# A nanobody against a Paenibacillaceae restriction endonuclease

The nanobody covered a patch of a Paenibacillaceae restriction endonuclease where a loop bearing a glutamate and a tyrosine lay beside the ends of two strands. This surface offered charged groups, aromatic rings and exposed backbone. All structures and effects described here were predicted, and none rests on a binding measurement.

Target sequence: MSGKLTDTQLITADLHSLSGTDFERLMESYYKDQGYSVERIGGSGDSEVDLILRGKEGYKIAVQCKRWKQNVRNDTVLRLKAGKQVHGCYDAWIVTTSNFTNFARRDAERLNIKLINGIALENKLNAWKKKKRV

Starting nanobody: QVQLQESGGGLVQPGGSLRLSCAASGFTSRIRMLRWYRQAPGEEREFVAFIFINEGGTNYADSVKGRFTISRDNGKNTLYLQMNSLKPEDTAVYFCVARLTINSESWGQGTQVTVSS

Folding the sequences together gives this model.
Amino acid sequence: MSGKLTDTQLITADLHSLSGTDFERLMESYYKDQGYSVERIGGSGDSEVDLILRGKEGYKIAVQCKRWKQNVRNDTVLRLKAGKQVHGCYDAWIVTTSNFTNFARRDAERLNIKLINGIALENKLNAWKKKKRV
Amino acid sequence: QVQLQESGGGLVQPGGSLRLSCAASGFTSRIRMLRWYRQAPGEEREFVAFIFINEGGTNYADSVKGRFTISRDNGKNTLYLQMNSLKPEDTAVYFCVARLTINSESWGQGTQVTVSS
């Protein structure tokens, strides 16, 4: 029986080899270990938000996860702004395995949307892996 | 830039009360949220309470609900934390924190609260 990757397999996989769904699962697992409660948003016609997080402060954060090789463009940023409002979130983040265009960075700054590129993400995941080996 | 200065800390017996203040100066019109955090020796910083500037909504850590009240004065840049029914586990340095943007926040220097008999 073909099954989905275990948590260990997700953590050790090359980020670019993961399916989009597996990348979302990895990010869910990561944020849970960082102390967030995490809700995955199903695949309705509104796919602008992948995860909703609540940290210790209690307000909602909309997260979009982009596993692809191309830079994330500003239209993605604009669509997440709308998804944030639809889901009643105070903050919104985009996490990608790649990078962002200059227009995406500009629009995210204007719209108070946090951007986490692939380099920053790998640094966070590497630190997380070290802690799990303890 | 926003500067934050806390005051009102001190030594208090269990069951006592303290009122902390935080004065904000500088580009205070850009502040979107004000918070209290605390840090006990050897511990990580812990969320205590926040208040949204425009909406006025508040939230509290479970460990302080019903005992602490966050507030701010109308038209002034002063944040308060009323702390009642203090316990030894409330002993910590308390920090005022201002959020300006999603990527930017300012921290005060902290004020020591010690709850001991």

Residues are numbered sequentially along each chain, not by an antibody convention. Each mutant was made from, and compared with, the best design so far, called the incumbent.

## 1. Positions 35 and 55

The first mutant changed arginine 35 to tryptophan in CDR1 and glutamate 55 to tyrosine in CDR2. Arg35 had formed a salt bridge with target Glu57, while Glu55 had no lasting contact. The pair was computed to be strongly unfavorable, and the nanobody could not be placed reliably. Losing the charge partner of Glu57 was a plausible cause, although neither mutation was tested alone.

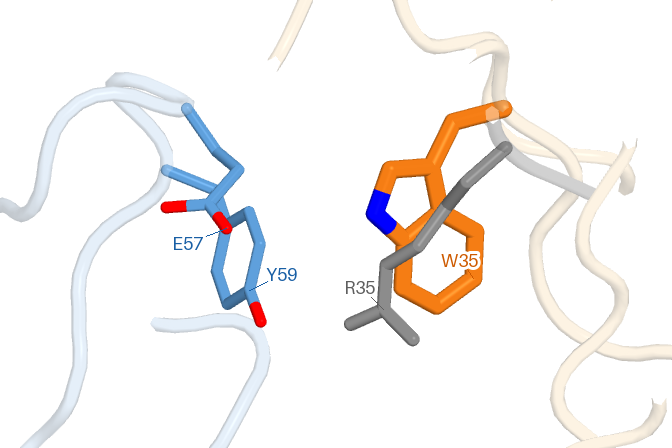
Arginine 35 to tryptophan near target Glu57 and Tyr59, with the old side chain gray, the new one orange and target residues blue. In every panel, a dashed line is a polar contact in that particular model; only those that persist from model to model count as bonds in the text.

## 2. Position 59

In CDR2, the mutation was asparagine 59 to serine. Asn59 had hydrogen-bonded to the backbone of target Glu57. The mutant was predicted to bind worse. Serine kept the bond, so the contacts did not explain the decline; perhaps the shorter side chain reached with poorer geometry.

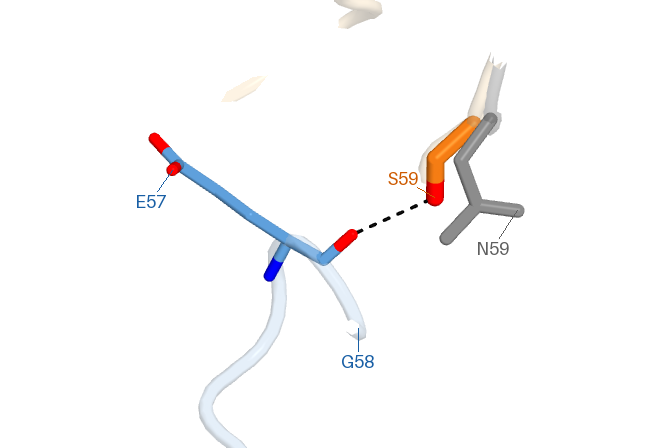
Asparagine 59 to serine beside target Glu57 and Gly58.

## 3. Positions 32 and 102

Arginine 32 to lysine in CDR1 accompanied isoleucine 102 to leucine in CDR3. Arg32 had only grazed target Tyr90 and Asn112. Ile102 had nestled against target Asp91, Asn112, Ile113 and Lys114, its backbone hydrogen-bonding to Asn112. The calculation heavily disfavored the mutant and found no dependable arrangement. Both mutations were conservative, but leucine branches farther from the backbone and may have fitted this recess poorly.

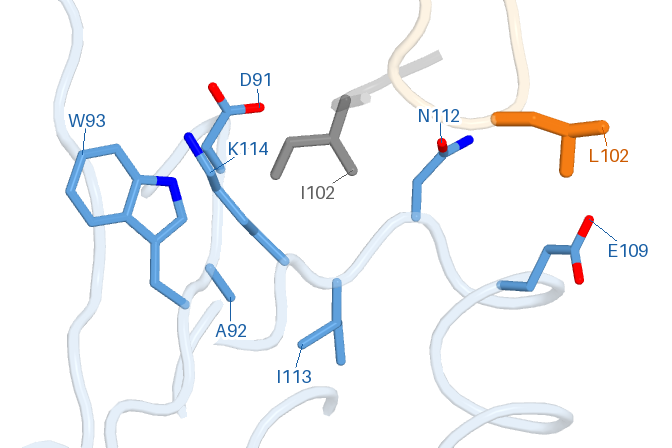
Isoleucine 102 to leucine, superimposed on the incumbent's pose, near target Asp91, Trp93, Asn112, Ile113 and Lys114.

## 4. Positions 33 and 50

This mutant combined methionine 33 to lysine in CDR1 with phenylalanine 50 to proline in CDR2. Met33 had rested against target Tyr59 and Tyr90, and Phe50 against target Glu57 and Tyr59. The mutations were predicted to impair binding severely, leaving the complex ill defined. A charge among aromatic rings or a proline within a strand could each have been responsible.

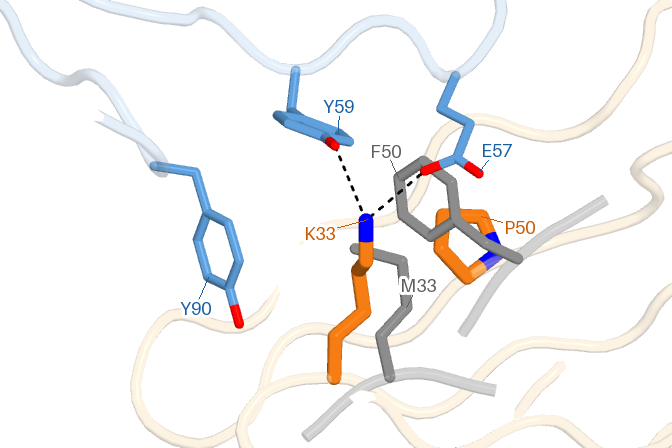
Methionine 33 to lysine and phenylalanine 50 to proline, with target Glu57, Tyr59 and Tyr90.

## 5. Positions 32 and 102

Next came arginine 32 to isoleucine, at the rim near target Tyr90 and Asn112, and isoleucine 102 to valine, in the recess beside target Ile113. The mutant was predicted to bind far worse, with no trustworthy binding mode. Valine kept the branching but lacked one carbon and may have underfilled the site. A nonpolar residue at 32 may also have cost something.

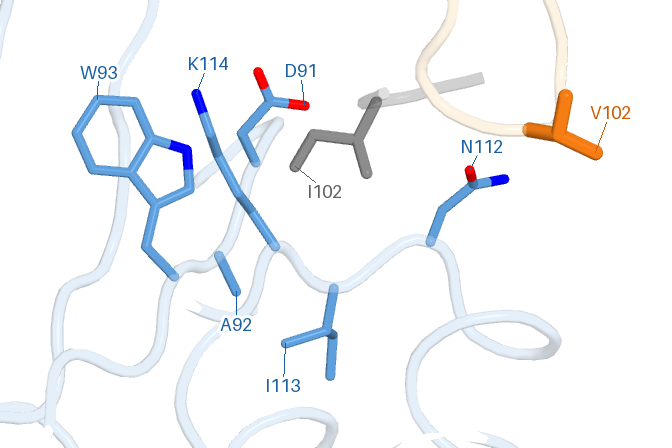
Isoleucine 102 to valine, overlaid on the incumbent's pose, near target Asp91, Asn112, Ile113 and Lys114.

## 6. Positions 50 and 102

Phenylalanine 50 to tyrosine altered the ring lying against target Glu57 and Tyr59, while isoleucine 102 to lysine altered the residue between target Asp91 and Lys114. The combination was computed to be highly unfavorable, and its placement was uncertain. Lysine presumably fitted the recess badly despite the nearby aspartate, though the added hydroxyl could also have crowded the interface.

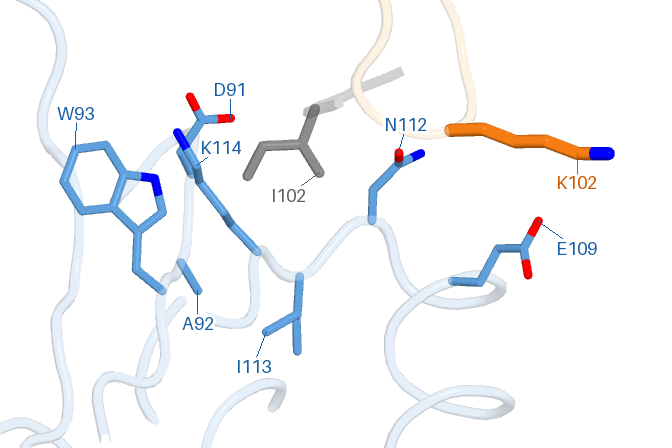
Isoleucine 102 to lysine, laid onto the incumbent's pose, near target Asp91, Glu109, Asn112 and Lys114.

## 7. Position 104

The mutation serine 104 to tyrosine enlarged a CDR3 residue with no persistent target contact. It was predicted to improve binding, and the mutant became the incumbent. Tyr104 also stayed clear of the target, but binder Arg35 gained a hydrogen bond to target Tyr59. The effect was probably indirect, perhaps through the ring steadying CDR3.

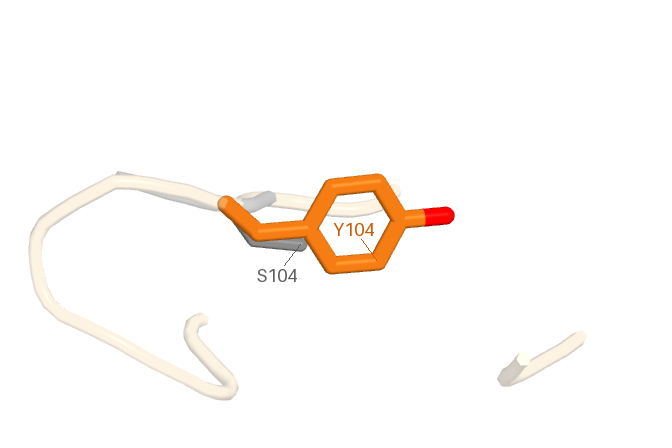
Serine 104 to tyrosine, with no target residue close enough to draw.

## 8. Position 100

Another CDR3 residue without a steady target contact was changed, leucine 100 to glycine. The calculation strongly disfavored this single mutation and could no longer settle on a complex. Glycine removes bulk and frees the backbone, so it may have loosened the loop that presented binder Arg99 and Ile102.

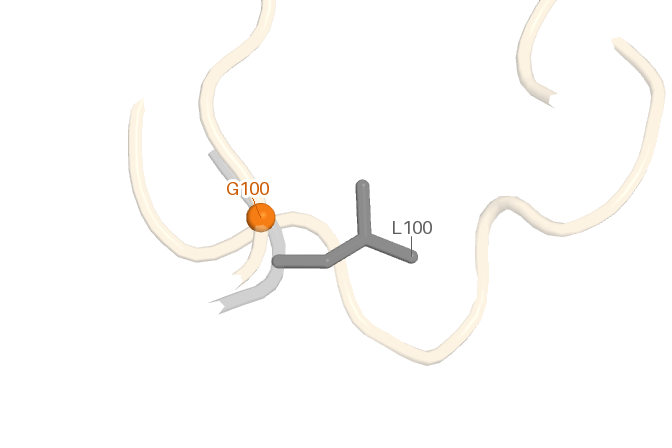
Leucine 100 to glycine, with no target residue near enough to show.

## 9. Positions 52 and 102

Phenylalanine 52 to serine in CDR2 was paired with isoleucine 102 to glutamine. Phe52 had leaned on target Tyr59 and Tyr90, and Ile102 had filled the recess by target Ile113. Much worse binding was predicted, and no reliable pose emerged. Both mutations put polar groups where nonpolar packing had been, and either might have sufficed.

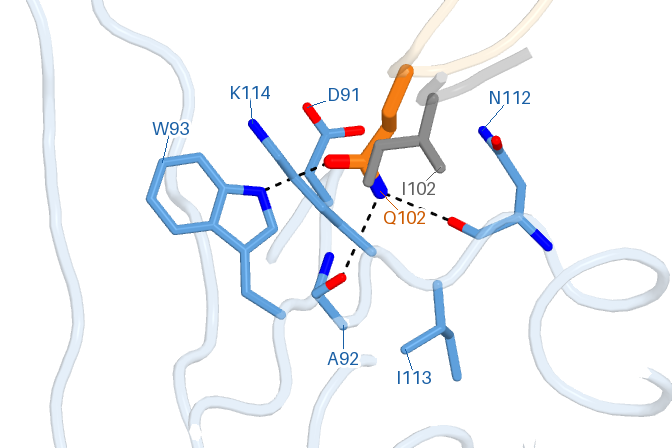
Isoleucine 102 to glutamine among target Asp91, Asn112, Ile113 and Lys114.

## 10. Position 99

Arginine 99 to lysine changed the CDR3 residue that formed a salt bridge with target Asp91. This was predicted to impair binding. Lys99 kept the bridge and touched target Tyr90, while binder Arg32 settled against Tyr90 and binder Tyr37 against target Glu57. However, binder Arg35 lost its packing with Glu57 and its bond to target Tyr59, and binder Ile102 parted from target Ile113. Arginine's length and flat guanidinium apparently held the interface in better register.

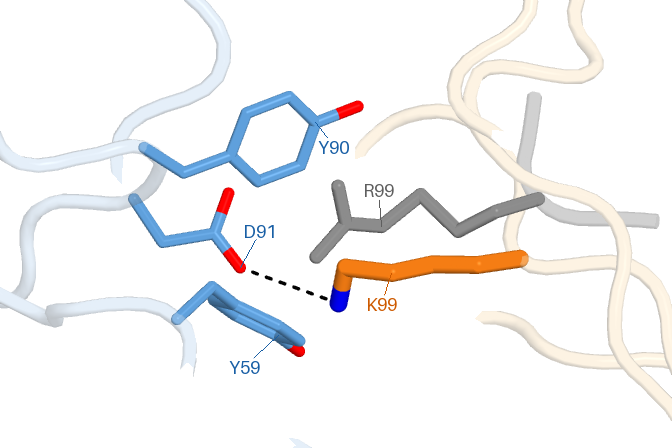
Arginine 99 to lysine, with target Tyr59, Tyr90 and Asp91.

## 11. Positions 52 and 100

Here phenylalanine 52 to isoleucine was joined by leucine 100 to isoleucine. Phe52 had touched target Tyr59 and Tyr90; Leu100 had no regular target partner. The calculation favored the mutant, which became the incumbent. Ile52 retained only Tyr90, Ile100 stayed off the target, and binder Arg35 lost its bond to Tyr59. These contacts did not account for the gain, though either β-branched residue might have stiffened the nanobody's backbone.

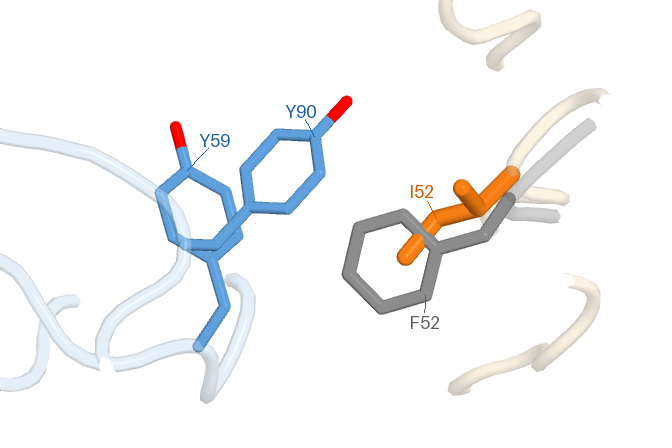
Phenylalanine 52 to isoleucine beside target Tyr59 and Tyr90.

## 12. Positions 33 and 50

Methionine 33 to alanine and phenylalanine 50 to serine shortened side chains that together covered target Glu57, Tyr59 and Tyr90. The mutant was predicted to bind much worse and had no well-defined position on the target. The small replacements probably left a gap over Tyr59, although their separate costs remained unknown.

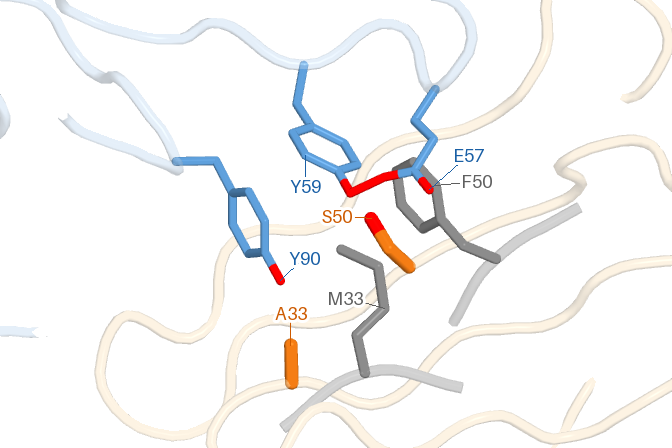
Methionine 33 to alanine and phenylalanine 50 to serine, facing target Glu57, Tyr59 and Tyr90.

## 13. Positions 32 and 58

Arginine 32 to glutamine was combined with threonine 58 to isoleucine in CDR2. Arg32 had brushed target Tyr90 and Asn112, whereas Thr58 had no steady contact. The pair was computed to be favorable and was carried forward. Gln32 hydrogen-bonded to Asn112, and Ile58 remained away from the target. The neutral amide, well suited to an asparagine partner, offered a likely explanation, but Ile58 may have contributed.

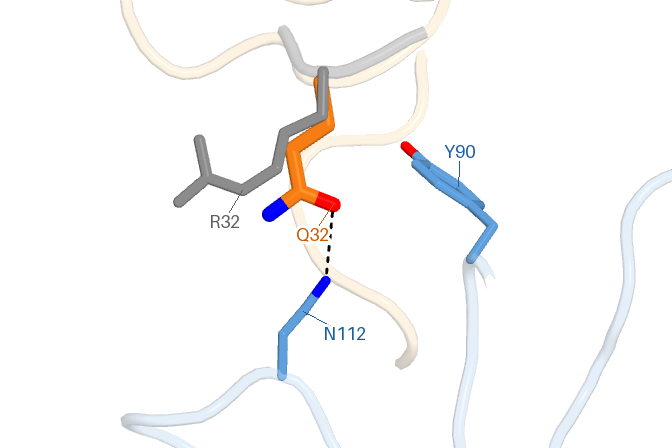
Arginine 32 to glutamine near target Tyr90 and Asn112.

## 14. Positions 28 and 57

Threonine 28 to isoleucine in CDR1 and glycine 57 to lysine in CDR2 changed binder residues lacking lasting target contacts. Predicted binding was essentially unchanged, and the incumbent stayed. Neither new side chain engaged the target, which probably explained the indifference.

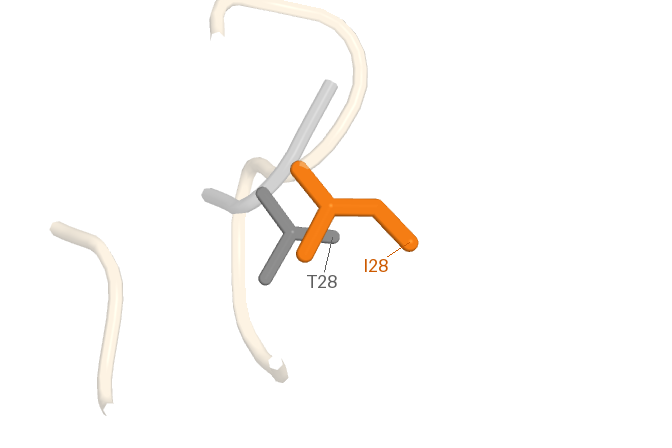
Threonine 28 to isoleucine, with no target residue within drawing range.

## 15. Positions 54 and 57

Asparagine 54 to serine accompanied glycine 57 to lysine, both at CDR2 positions without a regular target partner. The calculation rated the mutant about level with the incumbent, which was retained. Ser54 and Lys57 found no partners either, suggesting a tolerant stretch of loop.

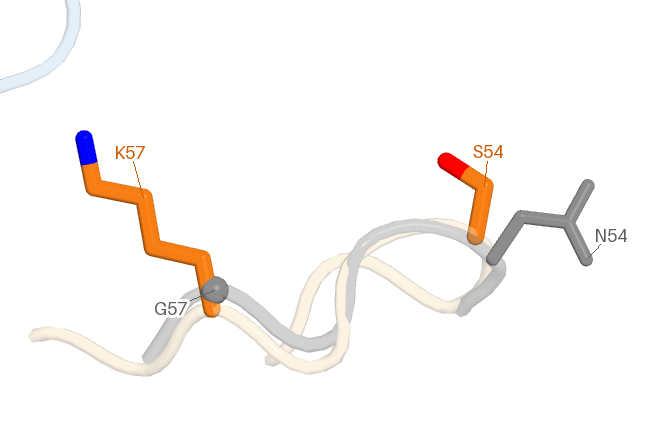
Asparagine 54 to serine and glycine 57 to lysine, with no target residue close enough to appear.

## 16. Positions 55 and 100

Glutamate 55 to asparagine was paired with isoleucine 100 to leucine. Glu55 had skimmed target Tyr90, and Ile100 had no steady contact. The pair was computed to be roughly neutral and was not kept. Neither new residue held a target contact. Unless the effects cancelled, leucine and isoleucine served about equally well at 100.

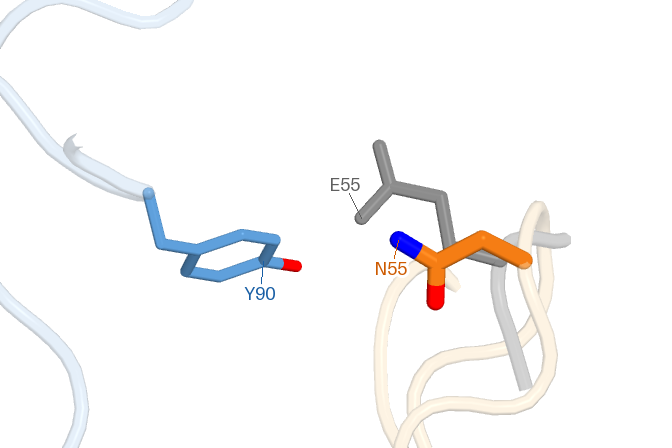
Glutamate 55 to asparagine near target Tyr90.

## What the target wanted

Mutant 13 was the best design overall, carrying Gln32, Ile52, Ile58, Ile100 and Tyr104. It was predicted to bind far better than the starting nanobody, with a confidently modelled interface.

Final nanobody: QVQLQESGGGLVQPGGSLRLSCAASGFTSRIQMLRWYRQAPGEEREFVAFIIINEGGINYADSVKGRFTISRDNGKNTLYLQMNSLKPEDTAVYFCVARITINYESWGQGTQVTVSS

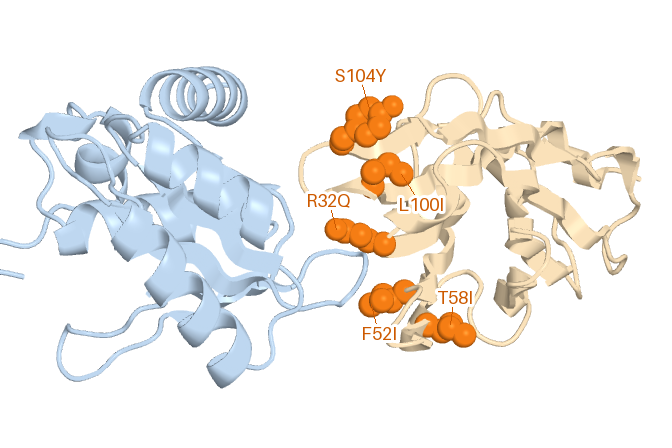
The final complex, with the target pale blue, the binder pale orange and side chains that differ from the start as orange spheres.

The predictions favored positive partners for the target's acidic residues: Arg35 for Glu57, and arginine rather than lysine at 99 for Asp91. Binder Tyr37, Phe47, Phe50 and Asn59 completed the enclosure of Glu57, with asparagine preferred to serine at 59. Target Tyr59 and Tyr90 were best covered by sizeable nonpolar side chains, as in binder Met33, Phe50 and Ile52. Binder Ile102 filled the recess by target Ile113, and Gln32 supplied a hydrogen bond to target Asn112.

Behind the interface, the calculation favored tyrosine at binder position 104 and leucine or isoleucine at 100, while 28, 54 and 57 seemed tolerant. It argued against glycine at 100, against losing Arg35, and against shrinking or charging the nonpolar cluster. Every mutant that replaced Ile102 was strongly disfavored, even with leucine or valine. Except at 100, these large losses came from paired mutations, so the blame could not be fixed on one position.